The starting design was a 74-residue minibinder that laid two helices against an ArsR family transcriptional regulator from Actinomycetes. Every structure and binding effect described here was computed, and none was measured.

Target: MDAEPGLAEAAQLFKVLGNESRLGLLQLIGAEPRTVGALVEATGMSQPLVSQHLRTLRQGGLVTASRAGKEVTYRLVDHHVAHVIADALIHVREPVAAESADETPSHSAQSEHKETA

Starting binder: SELSEEEVAALKERMKKLEYIEGGYANIMESLLKQIKKSPKNRKALKKKFKIVNEYAAEVFKQLNAIEEALAAQ

In silico complex, binder last:
Amino acid sequence: MDAEPGLAEAAQLFKVLGNESRLGLLQLIGAEPRTVGALVEATGMSQPLVSQHLRTLRQGGLVTASRAGKEVTYRLVDHHVAHVIADALIHVREPVAAESADETPSHSAQSEHKETA
Amino acid sequence: SELSEEEVAALKERMKKLEYIEGGYANIMESLLKQIKKSPKNRKALKKKFKIVNEYAAEVFKQLNAIEEALAAQ
Repeated sequence: MDAEPGLAEAAQLFKVLGNESRLGLLQLIGAEPRTVGALVEATGMSQPLVSQHLRTLRQGGLVTASRAGKEVTYRLVDHHVAHVIADALIHVREPVAAESADETPSHSAQSEHKETA
Repeated sequence: SELSEEEVAALKERMKKLEYIEGGYANIMESLLKQIKKSPKNRKALKKKFKIVNEYAAEVFKQLNAIEEALAAQ
């Protein structure tokens, strides 16, 4: 009953991606390679926190670090991760359209559901 | 400078322990940032706590860098 090869690694990948700060860093790095200082400035996060997240991303195989002069520059390993993030963002920003297909004549007495989805 | 095999193993073990601590501080800092977003009224107190944890995280970061430099010289 073992899982398909690669599923454990993919599950770990999603654990690494499951952090708002790391997703934000990956978006910035995916737009162009960046130094730690540039990421700190763009996000407003502290340098120790940015550096810790970059270590997690590098150990997770999502970014590489290379020297650019005296600075270390981070880049995405490949475009697959960028596509996963982009698709996830598209998905979560889409409205739930299934209910609109069951329209009824307009009534002013429509009860509202309070809660988030 | 050249390190013995035992010294390299000890540094690698210490590095793993420091990485665990670094992750713990990052988790605390992430939690504080979420609380700051949810509760603007407590922002000053929460930022003070964040600053203290950030100082500890900065020290761990310095120690990790020093170990990485020592290992890279091998």

The binder's first helix lay across the target's Leu49, Gln52 and Arg55, with hydrogen bonds to Ser21, His53 and Gln59. Its second helix ran from target Ser46 and Pro48 to Arg55 and Arg58. Each step edited the reference, meaning the best design so far, and was judged against it.

## Step 1: Lys49Arg/Phe61Ser

Both edits fell in the binder's second helix, where Lys49 had no lasting target contact and Phe61 rested against target Ser51. The predicted consequence was much stronger binding, and this variant became the reference. Arg49 also stayed free, while Ser61 only grazed target Ser51 and Arg55. Removing the bulky ring may have let the helix settle better.

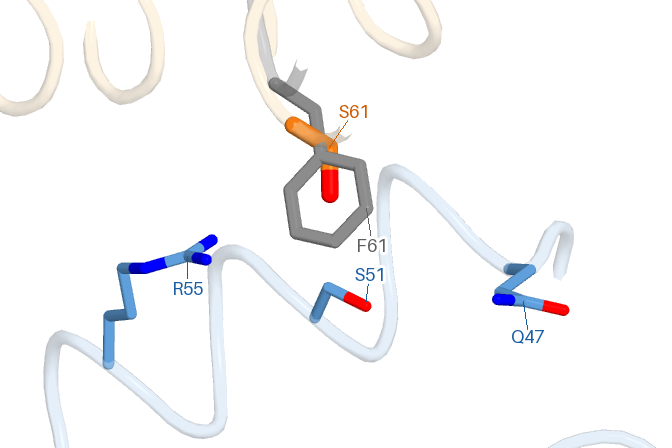
Phe61Ser beside target Gln47, Ser51 and Arg55, with the old side chain gray, the new one orange and target residues blue. Here and below, any dashes link polar atoms that lie close in one sampled model; the text goes by what most predictions agree on, which may be fewer bonds.

## Step 2: Glu30Gln/Phe50Lys

Binder Glu30, in the first helix, hydrogen-bonded to target Ser21 and His53 and leaned on Leu49 and His53; Phe50, in the second, brushed target Ser46. Calculations indicated that the pair strongly disfavored complex formation. Gln30 merely skimmed target Leu49, Lys50 held nothing, and the binder shifted, losing other contacts with target Ser46, Leu49 and Gln52. A neutral amide may accept those hydrogen bonds less well than a carboxylate.

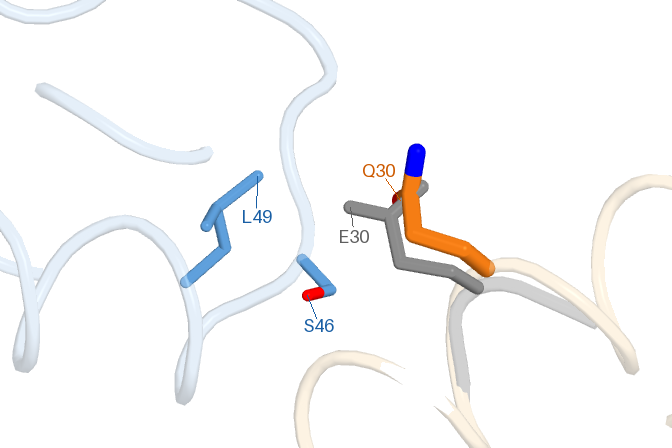
Glu30Gln near target Ser46 and Leu49, with the old binder laid onto the new pose.

## Step 3: Arg49Lys/Asn54Asp

Binder Arg49 had no stable partner, while Asn54, in the second helix, hydrogen-bonded to target Ser46 and packed against Pro48. The variant was predicted to engage the target about as tightly as the reference, which stayed. Asp54, similar in shape to asparagine, kept both contacts. Restoring Lys49 at no apparent cost suggested that Phe61Ser had driven the earlier gain.

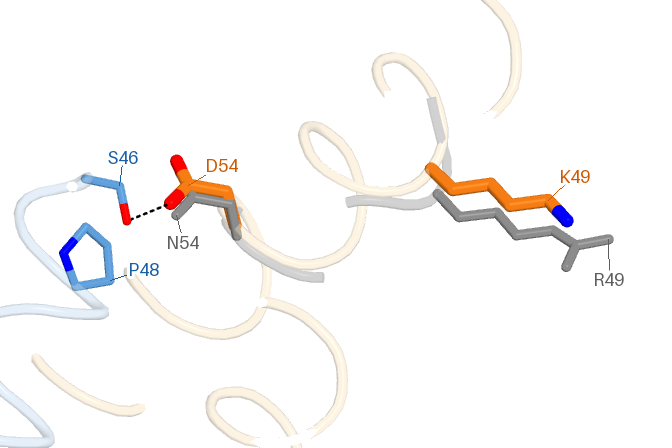
Asn54Asp and Arg49Lys, with target Ser46 and Pro48.

## Step 4: Ala26Trp/Glu68Gln

Binder Ala26, in the first helix, sat against target Gln52, and Glu68, late in the second, formed salt bridges with target Arg55 and Arg58. Compared with the reference, the edits produced far looser predicted binding. No reliable placement emerged. Tryptophan may have crowded a tight spot, and glutamine lacked the charge to pair with arginine.

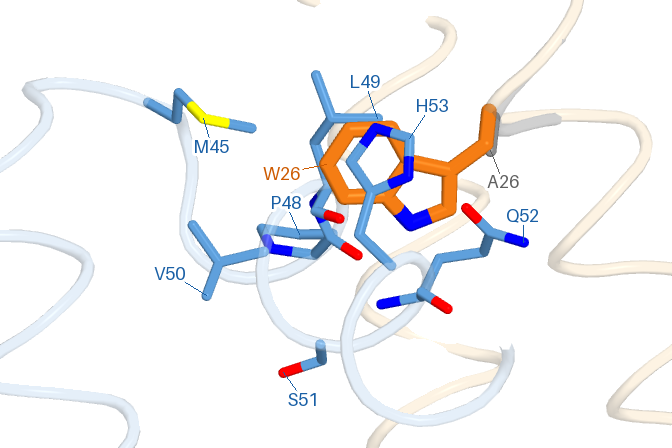
Ala26Trp laid onto the earlier pose, among target Leu49, Gln52 and His53.

## Step 5: Glu22Asp/Glu68His

Binder Glu22, in the first helix, lay against target Gln52 and Arg55 and paired with the latter's charge; Glu68 bridged target Arg55 and Arg58. These edits were expected to weaken the complex greatly. The binder's position became uncertain, perhaps because shortening one acid and removing the other undermined the hold on target Arg55 from both helices.

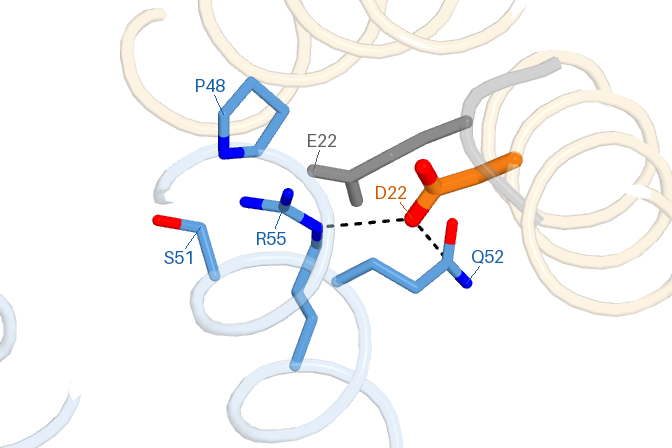
Glu22Asp near target Gln52 and Arg55.

## Step 6: Glu19Asn/Ser61Glu

Binder Glu19, in the first helix, packed against target Arg55 and hydrogen-bonded to Gln59, while Ser61 lightly met target Ser51 and Arg55. Adding these edits made predicted binding much weaker. Asn19 only brushed target Arg55, and Glu61 formed hydrogen bonds to target Gln47 and Ser51. Those bonds may not have repaid the cost of confining a larger, charged side chain.

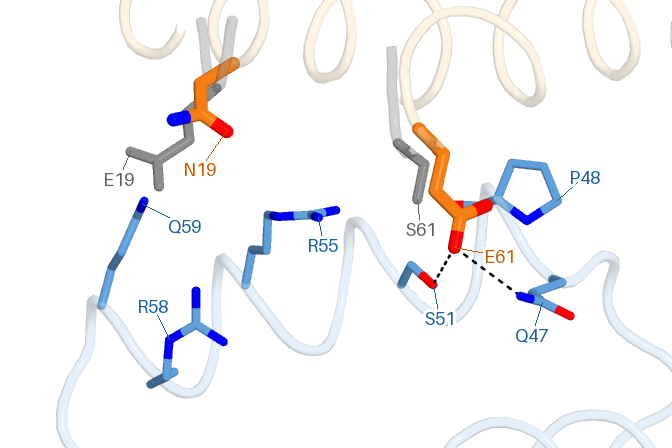
Ser61Glu and Glu19Asn, with target Gln47, Ser51, Arg55 and Gln59.

## Step 7: Glu30Met/Leu33Phe

Binder Glu30 bonded to target Ser21 and His53, and Leu33, a turn further along, grazed target Leu49. The computed consequence was sharply weakened binding. Neither new residue kept a steady contact. Methionine matches glutamate's length fairly well but not its hydrogen bonding, which this polar patch seemed to need.

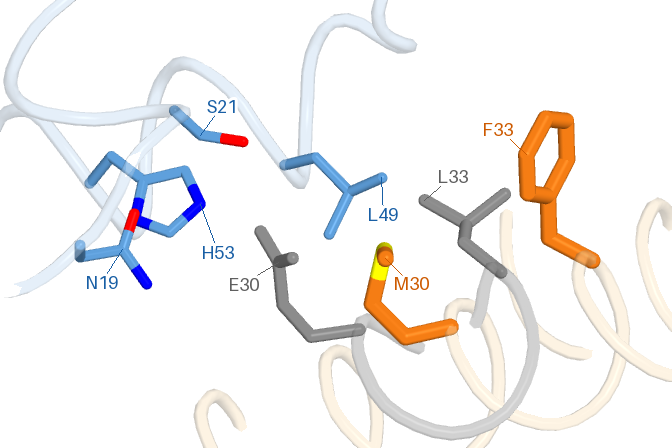
Glu30Met and Leu33Phe near target Asn19, Ser21, Leu49 and His53.

## Step 8: Ala26Leu/Leu64Ile

Binder Ala26 met target Gln52, and Leu64, in the second helix, lay against target Arg55. Calculations indicated that the pair heavily disfavored the complex. No dependable arrangement was found. Both positions stayed hydrophobic, so shape was the likelier problem: extra bulk at 26, or branching near the backbone at 64.

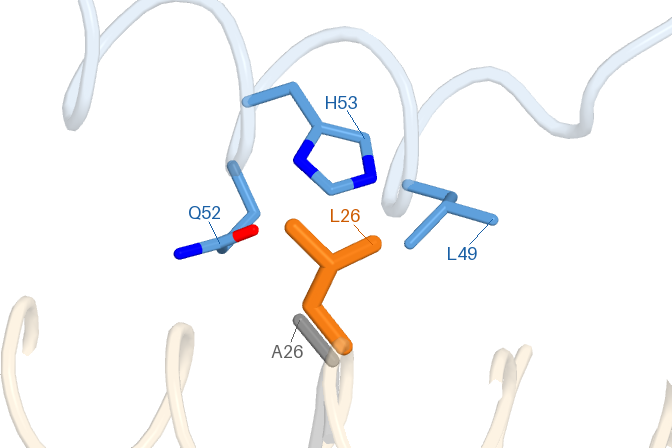
Ala26Leu laid onto the earlier pose, beside target Leu49, Gln52 and His53.

## Step 9: Ala26Val/Glu68Asp

These edits replaced the binder's methyl group against target Gln52 and its long acid facing target Arg55 and Arg58. The variant was predicted to bind far less tightly than the reference. It could not be placed with confidence. Aspartate kept the charge but may have fallen short of the arginines, while valine added bulk.

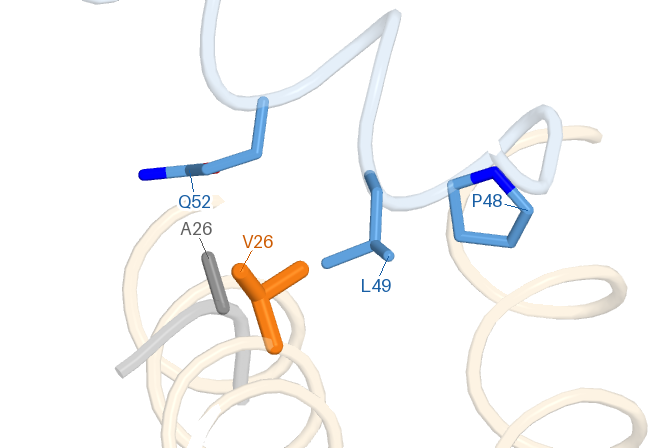
Ala26Val near target Pro48, Leu49 and Gln52.

## Step 10: Glu19Asp/Glu68Gln

Binder Glu19 touched target Arg55 and Gln59, and Glu68 paired with target Arg55 and Arg58. Relative to the reference, the edits gave much looser modelled binding. Asp19 kept the hydrogen bond to target Gln59 but lost its packing, and Gln68 only skimmed target Arg55. The missing salt bridges were a plausible cause.

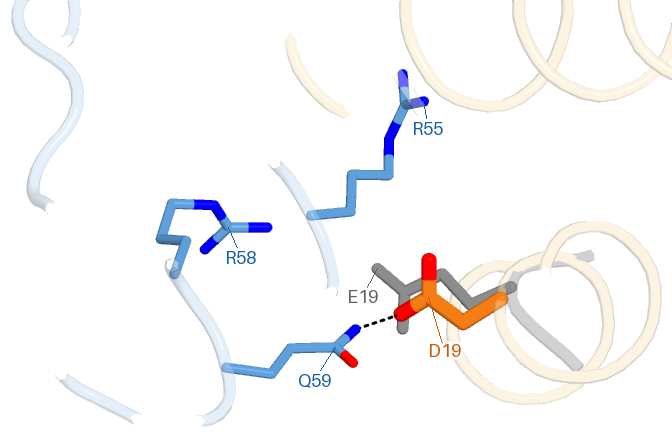
Glu19Asp with target Arg55, Arg58 and Gln59.

## Step 11: Glu30Asp/Leu33Glu

Binder Glu30 reached target Ser21 and His53, while Leu33 sat at the edge of target Leu49. The pair was expected to weaken the complex severely. No trustworthy pose resulted. Aspartate may have been too short for the hydrogen bonds, and Glu33 would put a charge beside a hydrophobic side chain.

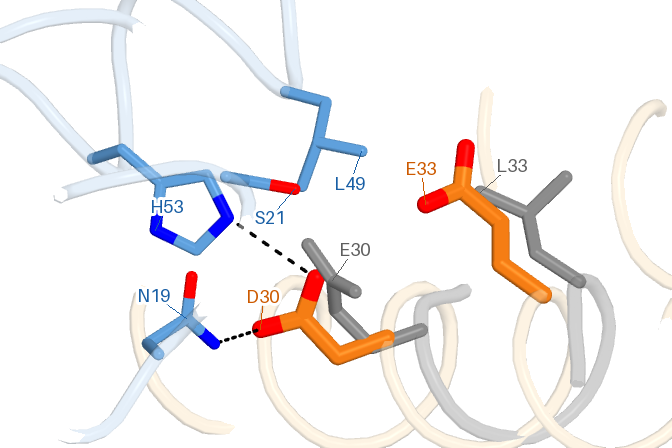
Glu30Asp and Leu33Glu near target Asn19, Ser21, Leu49 and His53.

## Step 12: Glu19Ser/Asn54Tyr

Binder Glu19 contacted target Arg55 and Gln59, and Asn54 fitted against target Ser46 and Pro48. With these edits, predicted binding became far weaker. The binder's placement was left unresolved. Tyrosine may have been too large for a site that had accepted asparagine and aspartate, though Ser19 could have contributed.

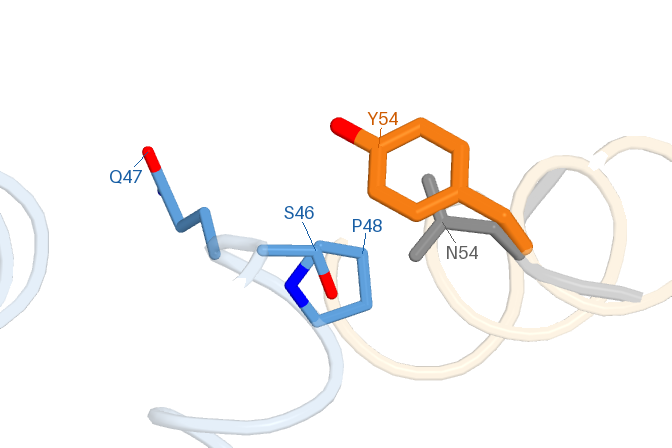
Asn54Tyr laid onto the earlier pose, beside target Ser46, Gln47 and Pro48.

## Step 13: Leu64Trp/Glu68Leu

Binder Leu64 packed against target Arg55, a turn from Glu68 and its salt bridges. The predicted consequence was a large loss of binding. The model offered no convincing complex. Leucine could not compensate the arginines' charge, and tryptophan may have crowded them.

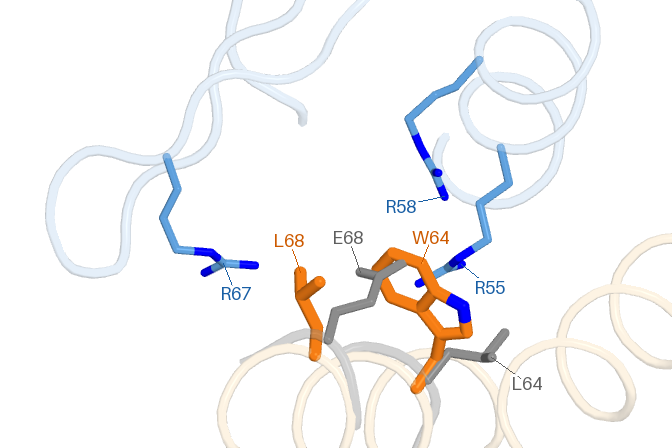
Glu68Leu and Leu64Trp laid onto the earlier pose, with target Arg55, Arg58 and Arg67.

## Step 14: Ala26Asn/Ser61Trp

Binder Ala26 rested on target Gln52, and Ser61 lay just within reach of target Ser51 and Arg55. Calculations indicated that the edits strongly disfavored association. Again the binding geometry was uncertain. Enlarging a small residue on each helix may have held the binder away from the target.

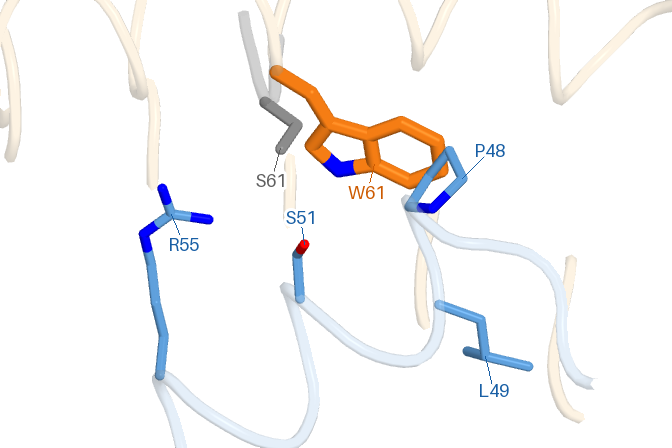
Ser61Trp laid onto the earlier pose, near target Pro48, Ser51 and Arg55.

## Step 15: Glu19Asn/Gly23Gln

Binder Glu19 packed on target Arg55 and bonded to Gln59, while Gly23, a turn away, grazed target Gln52. The variant was predicted to engage the target more tightly than the reference, and replaced it.

Asn19 and Gln23 touched the target only lightly. Elsewhere, binder Glu30 traded its packing on target His53 for a hydrogen bond to target Asn19, binder Ala58 met target Pro48, and binder Ser61 bonded to target Arg55. Replacing glycine may have steadied the helix, though neither edit was tested alone. Glu19Asn's presence here pointed to Ser61Glu as the likelier liability in step 6.

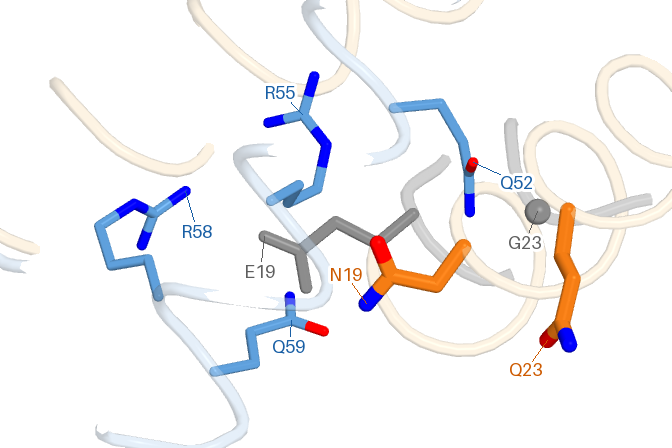
Glu19Asn and Gly23Gln, with target Gln52, Arg55 and Gln59.

## Step 16: Val8Ile/Asn65Asp

Binder Val8, early in the first helix, had no regular target contact; Asn65, in the second, hydrogen-bonded to target Arg55. The edits produced roughly equivalent predicted binding and were not kept. Ile8 stayed free, Asp65 formed a salt bridge with target Arg55, and binder Glu68 gained a bond to target Gln59. Another acid may have added little to an arginine already paired with glutamates.

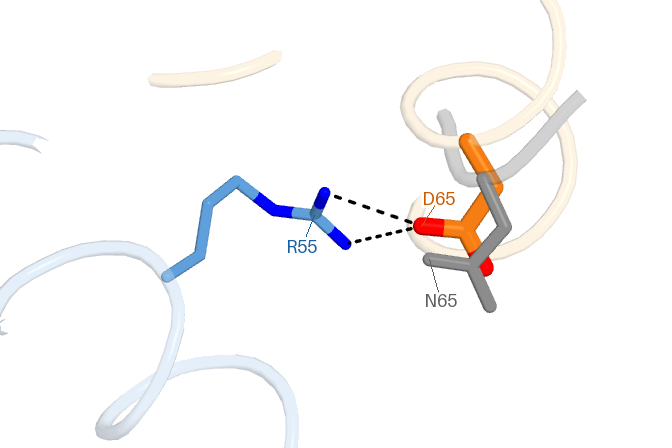
Asn65Asp with target Arg55.

## Step 17: Ala26Val/Ala58Phe

Binder Ala26 sat against target Gln52, and Ala58, in the second helix, against target Pro48. The pair was expected to weaken the complex substantially. Val26 touched target Leu49 and His53 as well as Gln52, while Phe58 lost steady contact. The wider contact at 26 may have reflected crowding rather than a better fit.

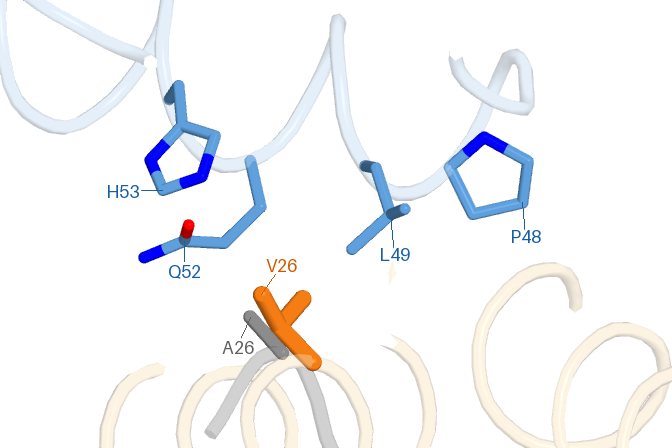
Ala26Val among target Pro48, Leu49, Gln52 and His53.

## Step 18: Glu22His/Asn54Leu

Binder Glu22 paired with target Arg55 and lay along Gln52, while Asn54 bonded to target Ser46 beside Pro48. Adding these edits made computed binding much weaker. No credible pose remained, plausibly because histidine gave up the salt bridge and leucine the hydrogen bond.

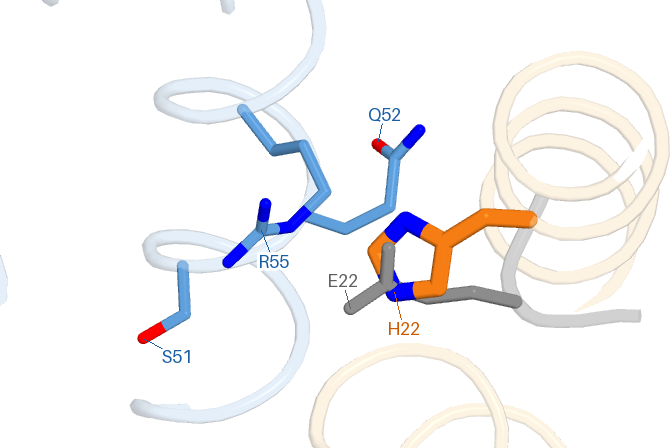
Glu22His near target Ser51, Gln52 and Arg55.

## Step 19: Ala58Phe/Ser61Ala

Binder Ala58 rested against target Pro48, and Ser61 hydrogen-bonded to target Arg55. The predicted consequence was weakened binding, though less drastically than in step 17. Phe58 still packed on the proline, but Ala61 only brushed the arginine. The lost hydroxyl, the added ring or both could have been responsible.

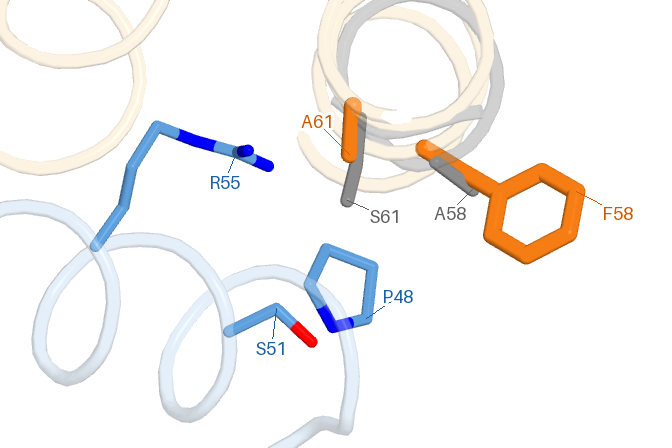
Ala58Phe and Ser61Ala, with target Pro48, Ser51 and Arg55.

## The final design

The best design came from step 15 and carried Glu19Asn/Gly23Gln/Lys49Arg/Phe61Ser. Its interface was confidently modelled, and its predicted binding was far better than the start's.

Final binder: SELSEEEVAALKERMKKLNYIEQGYANIMESLLKQIKKSPKNRKALKKRFKIVNEYAAEVSKQLNAIEEALAAQ

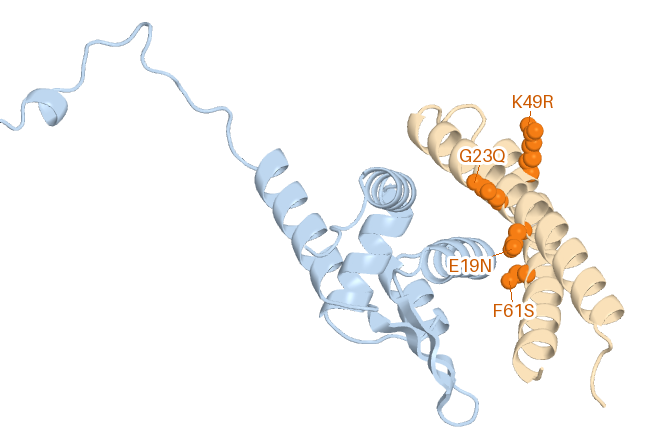
The final complex, with the target pale blue, the binder pale orange and side chains that differ from the start as orange spheres.

## What this target wants

Because edits came in pairs, preferences at single positions remain inferences. The predictions favored surrounding target Arg55 with binder Glu22 and Glu68 for salt bridges, Leu64 for packing, and Ser61 and Asn65 for hydrogen bonds. Binder Glu68 also reached target Arg58, and Glu69 paired with target Arg67, although position 69 was never varied.

At the other end, they favored binder Glu30 bonding to target Asn19, Ser21 and His53, with Met29 against target Leu49. Binder position 54 suited a short polar residue, asparagine or aspartate, facing target Ser46 and Pro48. Small side chains fared best where the helices lay close: alanine at binder positions 26 and 58, and serine at 61.

The predictions argued against shortening or neutralizing the glutamates at 22, 30 and 68, and against adding bulk at 26, 54, 58 or 61, even where a larger residue made new contacts.